An antibody binding this site on the ribonuclease P protein component of Buchnera aphidicola has to accommodate mixed chemistry: aromatic and aliphatic side chains that favor burial lie beside charges that need water or a partner. All structures and binding changes described here were computational predictions, not experimental observations.

Target sequence: MNKNYFFSKKLRLLNYVDINKVYKNHSFFRIKAFQMIILSRLSYLEYPRLCINISKKYIKLSCDRNRIKRLVRESFRKLQYDLIKMDYIILFTSNISNISNIILNRNLGNLWNYYVFPNY

Starting antibody Fv: VH: QVQLQQSAAELARPGASVKMSCKASGYTFTKYWIHWVKQRPGQGLEWIGYIAPLFGYTEYNQNFKDKTTLTADKSSSTAYMQLNSLTSEDSAVYYCARPEKGSGLAYWGQGTLVTVSA VL: DIVLTQSPASLAVSLGQRATISCRASESLLRNGRERLNWFQQTPGQPPKLLIYGASNLASGVPARFSGSGSGTDFSLNIHPMEEDDTAMYFCQQTKSYPLTFGGGTKLEIK

Predicted complex (target, then binder):
């Protein structure tokens, strides 16, 4: 099967009801590291979905938020066939706008490692 | 040391069910997935599925989807596999296994022998 | 499902010589720049032991006389020099896609 690695529309967690279900999920351990939090919830879909929640409280410049969103989407789309098929929300707990792309990519990879197998 | 201690051998009749355990020690149980593998005597290895205990998430080989149920108890650091509607084709050794970070299935239990006879 | 075909089914090798076991996949095992092929050793009465991961990486505690090579659909496990403790069954395994699948195995003996 030839797989594409686009961050296609189906991978986007957009529905408020589904987003709220992830926030209210008490059954799953939240993963916190590198000033980021991943919330997750089982869905019955055959693919993972991602919602990125960046608060203006922590990251005030839109260019910084857009850079960080791009890096998060890039890391997610490359793992879309390896990730557990859940709904994911990624949150930020502090201002990380000064962290380089290289370090942020590394930190994202380490964060996603909780949800992939095998872990190369 | 990472250890996976599996439950004792099972003798069962056709149509019955068995439930075996895989008790983990020497690591944080919820950080790693547990895979299950079947091996009939003198034959090769067949992947059954896995459970991710932190999330309660399971994946099954389609051939085992109606045969098996994978569960985990986080409080006891134990994974379980239940086999239903046993036939002679289910007579095998069943292994649990855990991946190592950055590689493959490095840690294996000693296996649970299931024998199905009339 | 990805089918893995091992050859030969049985192999006898003299002490100190080279043993070579082949594994052929029904499709490329390359994904995200990594060959998704592992090798396991199994002695009678024991669980499988991971030898090689990612086609060529030696697992922890495995002697350097074991090596893996290959890419795409064709892979090999080499043992040199052959020692008595190497008498076992050997299995390849793909981790590219679910269901995970194993080769049929190769029985390796001392000649």
């Amino acid at each position: 099967m030839n797989k594409n690695y686009f961050f296609s529309k189906k991978l986007r967690l957009l529905n408020y009801v589904d987003i709220n279900k992830v926030y209210k999920n008490h059954s799953f351990f939240r993963i916190k590291a590198f000033q980021m939090i991943i919330l997750s919830r089982l869905s019955y879909l055959e693919y993972p979905r991602l919602c990125i929640n960046i608060s203006k409280k922590y990251i005030k410049l839109s260019c910084d938020r857009n850079r960080i969103k791009r890096l998060v989407r890039e890391s997610f789309r490359k793992l879309q066939y390896d990730l557990i098929k859940m709904d994911y929300i990624i949150l930020f707990t502090s201002n990380i706008s000064n962290i380089s792309n290289i370090i942020l990519n590394r930190n994202l990879g380490n964060l996603w490692n909780y949800y992939v197998f095998p872990n190369y | 040391q990472v250890q996976l201690q599996q439950s004792a051998a099972e003798l069962a009749r056709p149509g019955a069910s068995v439930k075996m355990s895989c008790k983990a020690s020497g690591y944080t149980f919820t950080k790693y997935w547990i895979h299950w593998v079947k091996q009939r005597p003198g034959q090769g290895l067949e992947w059954i599925g896995y459970i991710a205990p932190l999330f309660g998430y399971t994946e099954y080989n389609q051939n085992f989807k109606d045969k098996t149920t994978l569960t985990a108890d986080k409080s006891s650091s134990t994974a379980y596999m239940q086999l239903n509607s046993l036939t002679s084709e289910d007579s095998a050794v069943y292994y649990c296994a855990r991946p190592e970070k950055g590689s493959g299935l490095a840690y294996w239990g000693q296996g649970t022998l299931v024998t199905v006879s009339a | 499902d990805i089918v893995l075909t091992q050859s030969p089914a049985s192999l006898a090798v003299s002490l100190g010589q080279r043993a070579t076991i082949s594994c052929r996949a029904s499709e490329s095992l390359l994904r995200n720049g990594r060959e998704r092929l592992n090798w396991f050793q199994q002695t009678p009465g024991q669980p499988p032991k991971l030898l090689i991961y990612g086609a060529s990486n030696l697992a922890s505690g495995v002697p350097a006389r074991f090596s893996g090579s290959g890419s795409g659909t064709d892979f090999s496990l080499n043992i040199h020099p052959m020692e008595e403790d190497d008498t076992a069954m050997y299995f390849c395994q793909q981790t590219k896609s679910y269901p995970l699948t194993f080769g049929g195995g190769t029985k390796l003996e001392i000649k």

Numbering is sequential along each chain. H: and L: mark the antibody's heavy and light chains, and target residues have no prefix. Each candidate was built on, and compared with, the best design so far, called the baseline.

The first candidate, H:L54R with L:N32R, had stronger predicted binding and became the baseline. In CDR-H2, position 54 exchanged contact with F29 for I31. In CDR-L1, L:N32 had touched Y5 and hydrogen-bonded to the K78 backbone, whereas arginine only grazed K78 and L79. H:Y57 also reached K85. These shifts did not clearly explain the gain.

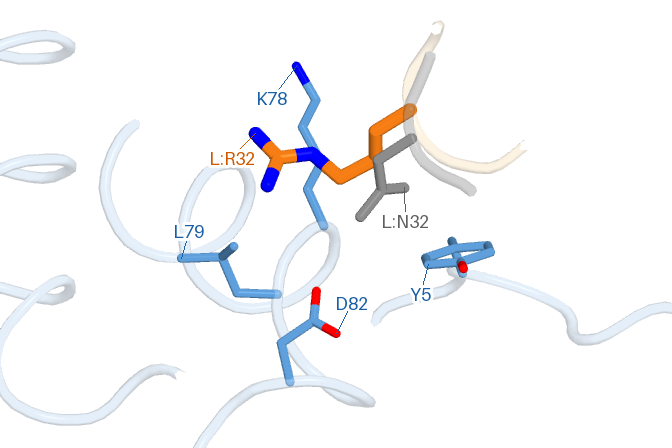
L:N32R near Y5, K78, L79 and D82, with the old side chain gray, the new one orange and target residues blue. Only one of the repeated predictions is pictured each time, with dashes for its possible hydrogen bonds; the discussion ignores those that don't recur across predictions.

Combining H:F55L, H:G102Y and L:R31Q made predicted binding much weaker, and no reliable pose emerged. H:F55 had rested against F29, I84, M86 and Y115, the H:G102 backbone had hydrogen-bonded to P118, and L:R31 had bonded to D82 and Y120. The lost ring, backbone freedom or positive charge could each have mattered.

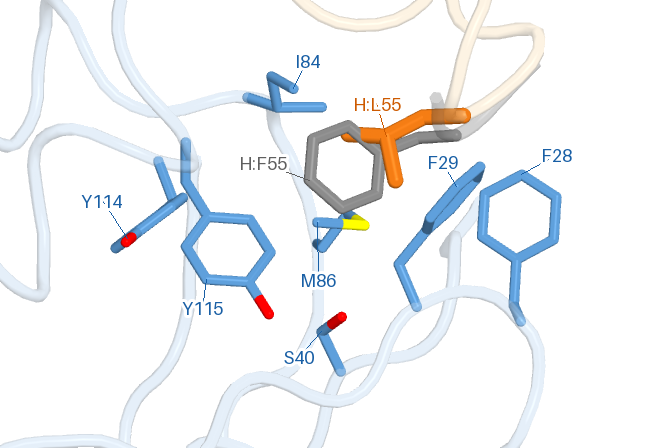
H:F55L amid F28, F29, I84, M86 and Y115.

With H:R54L and H:Y57V, predicted binding was weaker. The baseline arginine had touched I31, and the tyrosine had spanned L42, I84 and K85. Valine was probably too short to do likewise, although the complex was too uncertain to show this.

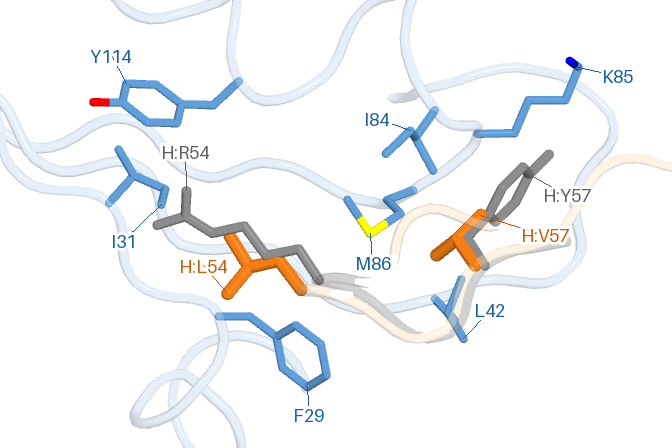
H:Y57V and H:R54L with I31, L42, I84 and K85.

L:R31K, L:R36Y and L:L100M together strengthened predicted binding and were carried forward. Lysine kept the D82 salt bridge but lost the hydrogen bond to Y120. Tyrosine added N119 to the existing Y120 contact, and the flexible methionine in CDR-L3 settled against F117, which leucine had only brushed. H:R54 gained a hydrogen bond to the F28 backbone. Closer packing around the target's C-terminal tail plausibly helped.

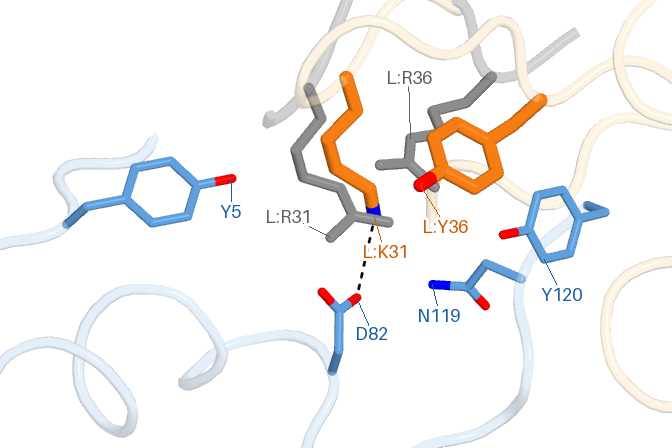
L:R31K and L:R36Y with D82, N119 and Y120.

Predicted binding became far weaker with H:R54W, H:E59M and L:N38S, which left the complex without a dependable model. H:R54 had donated hydrogen bonds to the F28 and R30 backbones, an arrangement tryptophan would struggle to copy. Methionine could not replace the salt bridge between H:E59 and K85, while L:N38 had only skimmed Y120.

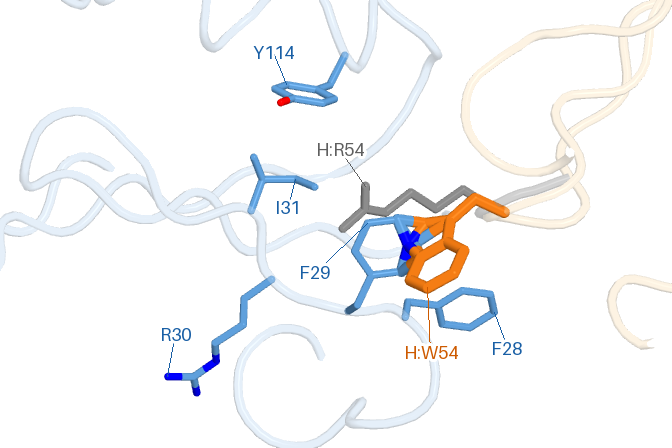
H:R54W beside F28, F29, R30 and I31.

Two CDR-H3 mutations, H:P99V and H:S103V, greatly weakened predicted binding. The proline had lain against P118, and the serine had made marginal contact with Y120. Two branched side chains may have reshaped the loop, but the new contacts could not be assigned.

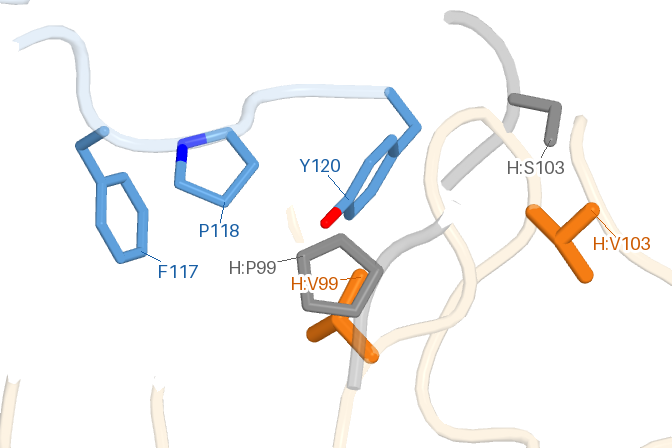
H:P99V and H:S103V near F117, P118 and Y120.

The candidate carrying H:F55Y, L:R32S and L:Y36G showed much weaker predicted binding and no trustworthy placement. It introduced a hydroxyl into the largely nonpolar surroundings of H:F55. It also removed both L:R32, by then salt-bridged to D82, and the ring that had met N119 and Y120. Any of these could have been responsible.

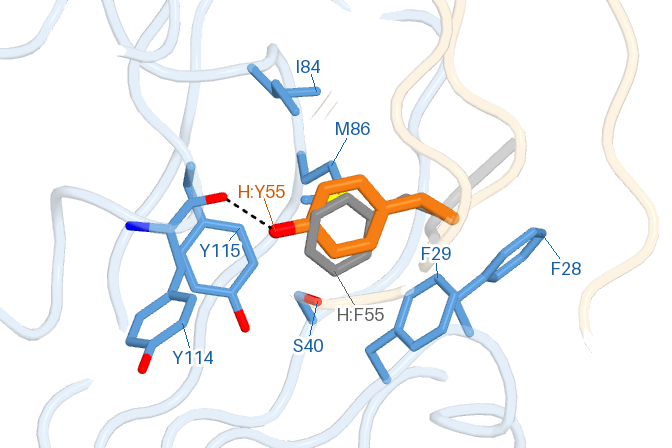
H:F55Y among F29, I84, M86 and Y115.

For H:F55N with H:S103M, predicted binding was also far weaker, and the pose was unresolved. A small polar amide seemed a poor substitute for a ring nestled among F29, I84, M86 and Y115. However, the bulkier methionine, replacing a serine at the edge of Y120, may have contributed.

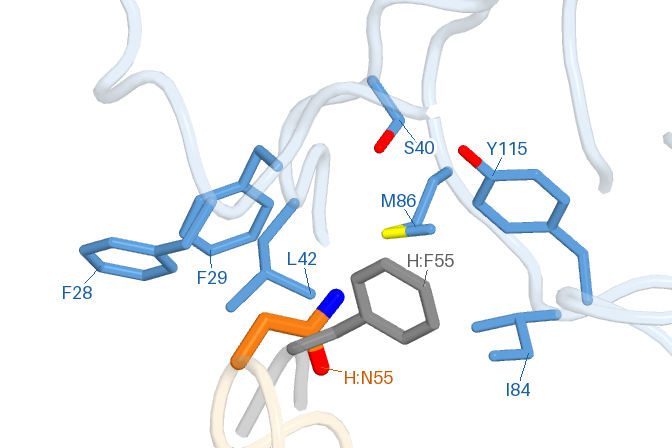
H:F55N, laid onto the baseline pose, with F29, I84, M86 and Y115.

L:A55G and L:Y98K gave much stronger predicted binding and formed the new baseline. Position 55 in CDR-L2 had no consistent target contact before or after, and lysine in CDR-L3 touched F117 as tyrosine had. The gains lay elsewhere: H:K31 met Y114, and H:W33 formed hydrogen bonds with the Y114 backbone and N119. This suggested a resettled interface, without showing which mutation caused it.

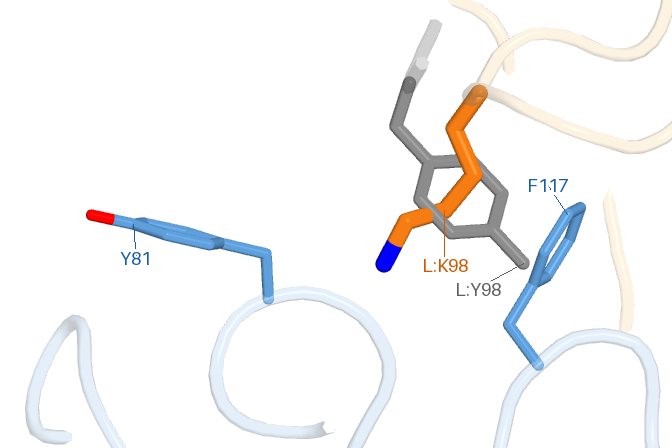
L:Y98K beside Y81 and F117.

Introducing H:T30P, H:Y57H and H:P99Y left predicted binding much weaker. Proline lost the threonine's contact with F28, and the smaller, more polar histidine kept I84 but lost L42. Tyrosine at 99 added P118 to the N119 contact, which apparently did not compensate.

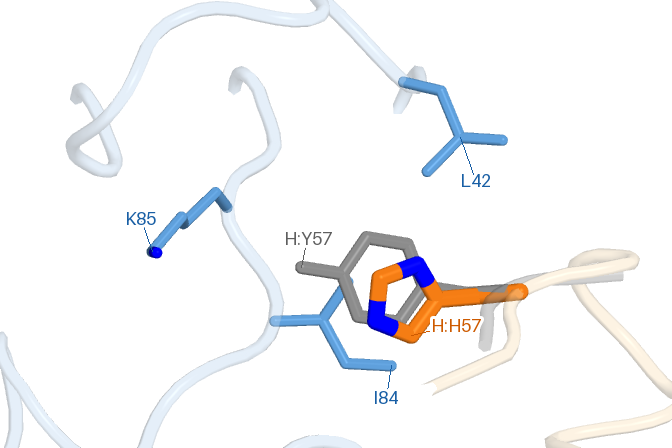
H:Y57H near L42, I84 and K85.

Predicted binding was stronger with H:T30F, H:K101M and L:T95E, and all three were retained. Phenylalanine in CDR-H1 kept the F28 contact, now offering an aromatic partner. Methionine stayed against Y120 but gave up the lysine's hydrogen bond to N110. Glutamate lay against P118, where threonine had only grazed F117 and P118. H:W33 traded its Y114 hydrogen bond and P118 contact for packing and a backbone hydrogen bond with Y120. H:K31 left Y114, and H:Y57 regained K85. A better-seated Y120 may have outweighed the losses.

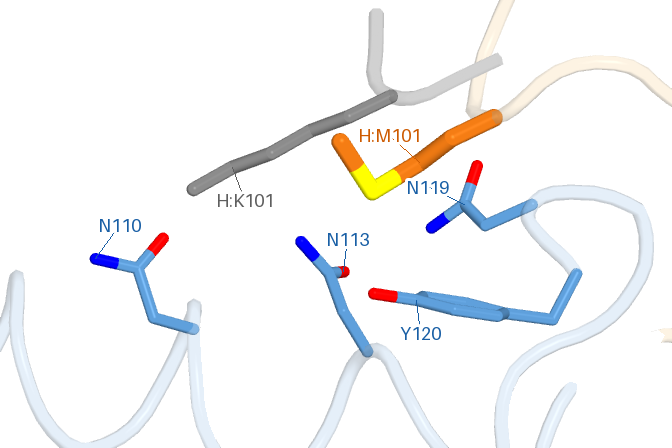
H:K101M with N110, N113, N119 and Y120.

H:Y57V paired with L:M100I resulted in far weaker predicted binding. Valine held I84 but lost L42 and K85, whereas isoleucine preserved the F117 contact. Although H:W33 and H:P99 gained N119, H:F30 left F28, and H:K31 and H:Y32 left Y120. The disturbance thus extended well beyond the mutated positions.

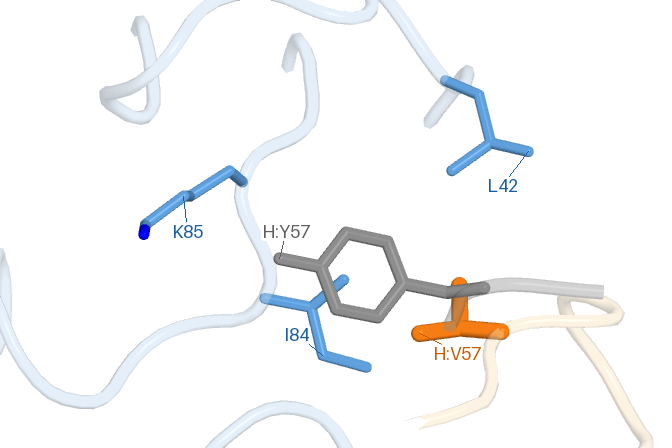
H:Y57V with L42, I84 and K85.

Under H:Y57Q and L:E95I, predicted binding weakened greatly. Glutamine retained only I84 of the tyrosine's partners, perhaps for want of a broad, flat face. Isoleucine merely brushed F117 and P118, loosening the glutamate's P118 contact. H:W47 gained F117, but the H:W33 hydrogen bond to Y120 disappeared, as did the contacts of H:P99 with Y120 and L:Y36 with P118.

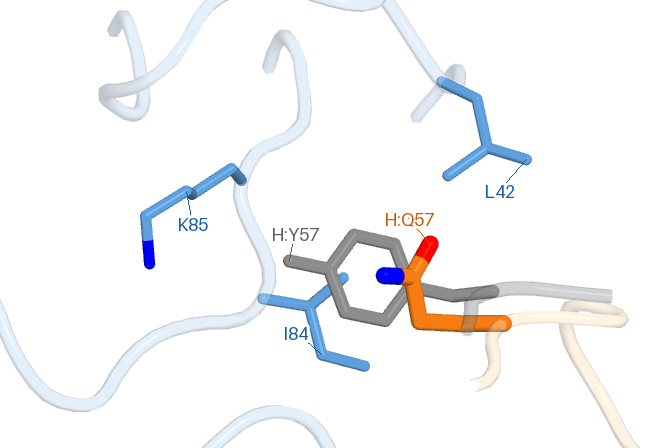
H:Y57Q facing L42, I84 and K85.

The combination of H:R54L, H:Y57R and H:G102N was predicted to bind much more weakly and yielded no credible pose. Leucine could not supply the arginine's hydrogen bonds to F28 and R30. Arginine at 57 would bring positive charge near K85, and asparagine may have disturbed the backbone hydrogen bond between H:G102 and N119.

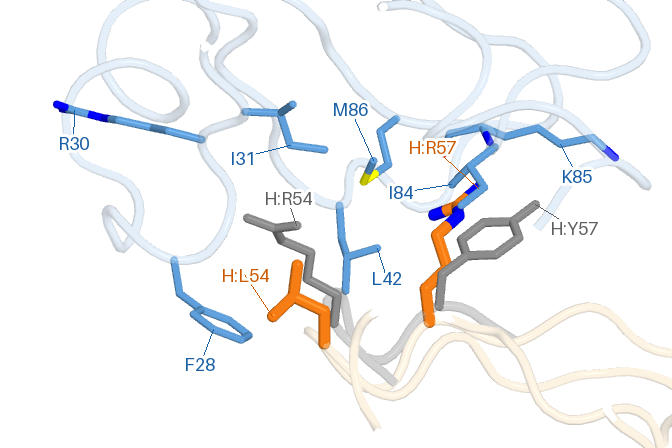
H:Y57R and H:R54L, laid onto the baseline pose, with F28, R30, I31, L42, I84 and K85.

H:Y50L with H:Y57W produced far weaker predicted binding. Leucine still touched F117, and tryptophan kept L42 and I84 but lost K85. H:W33 gained N119 while losing its hydrogen bond to Y120, and H:K31 and H:Y32 also parted from Y120. A large ring at 57 was therefore no guarantee of fit, though the smaller residue at 50 could have been the cause.

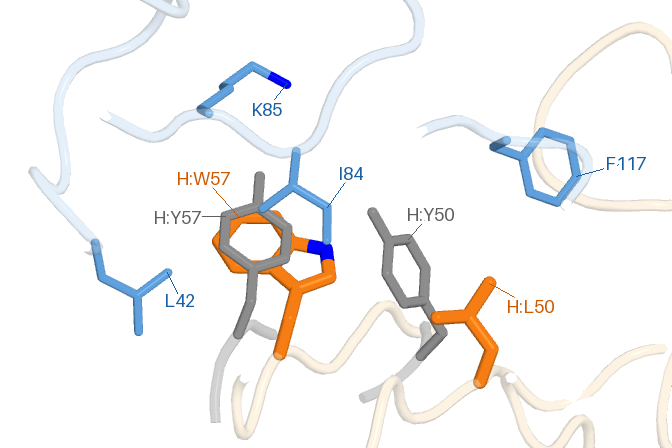
H:Y57W and H:Y50L with L42, I84, K85 and F117.

The best design overall was the H:T30F, H:K101M and L:T95E candidate, which also inherited H:L54R, L:R31K, L:N32R, L:R36Y, L:A55G, L:Y98K and L:L100M. Its interface was modelled with confidence, and its predicted binding was much stronger than that of the starting Fv.

Final design: VH: QVQLQQSAAELARPGASVKMSCKASGYTFFKYWIHWVKQRPGQGLEWIGYIAPRFGYTEYNQNFKDKTTLTADKSSSTAYMQLNSLTSEDSAVYYCARPEMGSGLAYWGQGTLVTVSA VL: DIVLTQSPASLAVSLGQRATISCRASESLLKRGREYLNWFQQTPGQPPKLLIYGGSNLASGVPARFSGSGSGTDFSLNIHPMEEDDTAMYFCQQEKSKPMTFGGGTKLEIK

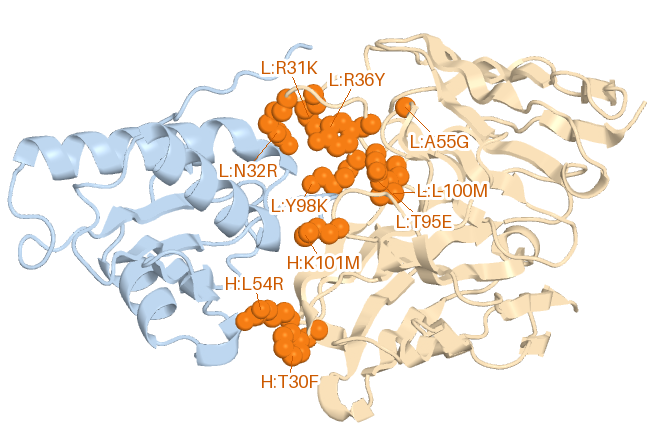
The whole final complex, with the target pale blue, the antibody pale orange and side chains that differ from the start as orange spheres.

The predictions favored aromatic cover for the target's nonpolar patches: H:F55 against F29, I84, M86 and Y115, H:Y57 across L42, I84 and K85, and H:F30 at F28. They also favored enclosing the C-terminal tail, with H:W33, H:H35, H:Y50 and L:M100 around F117, L:Y36 and L:E95 at P118, and H:Y32, H:W33, H:P99 and H:M101 around Y120. Backbone hydrogen bonds from H:W33 and H:G102 secured that tail.

The favored polar pattern placed positive L:K31 and L:R32 at D82 and negative H:E59 at K85. Long donors reached the target backbone, H:R54 at F28 and R30 and L:K98 at Y81, although the latter sat near the like-charged K85.

The changes to avoid were replacements of H:R54, H:F55, H:Y57, H:P99 or H:G102, even by similar residues, and those that loosened the hold on Y120. Because no mutation was tested alone, these preferences remained inferences from combinations.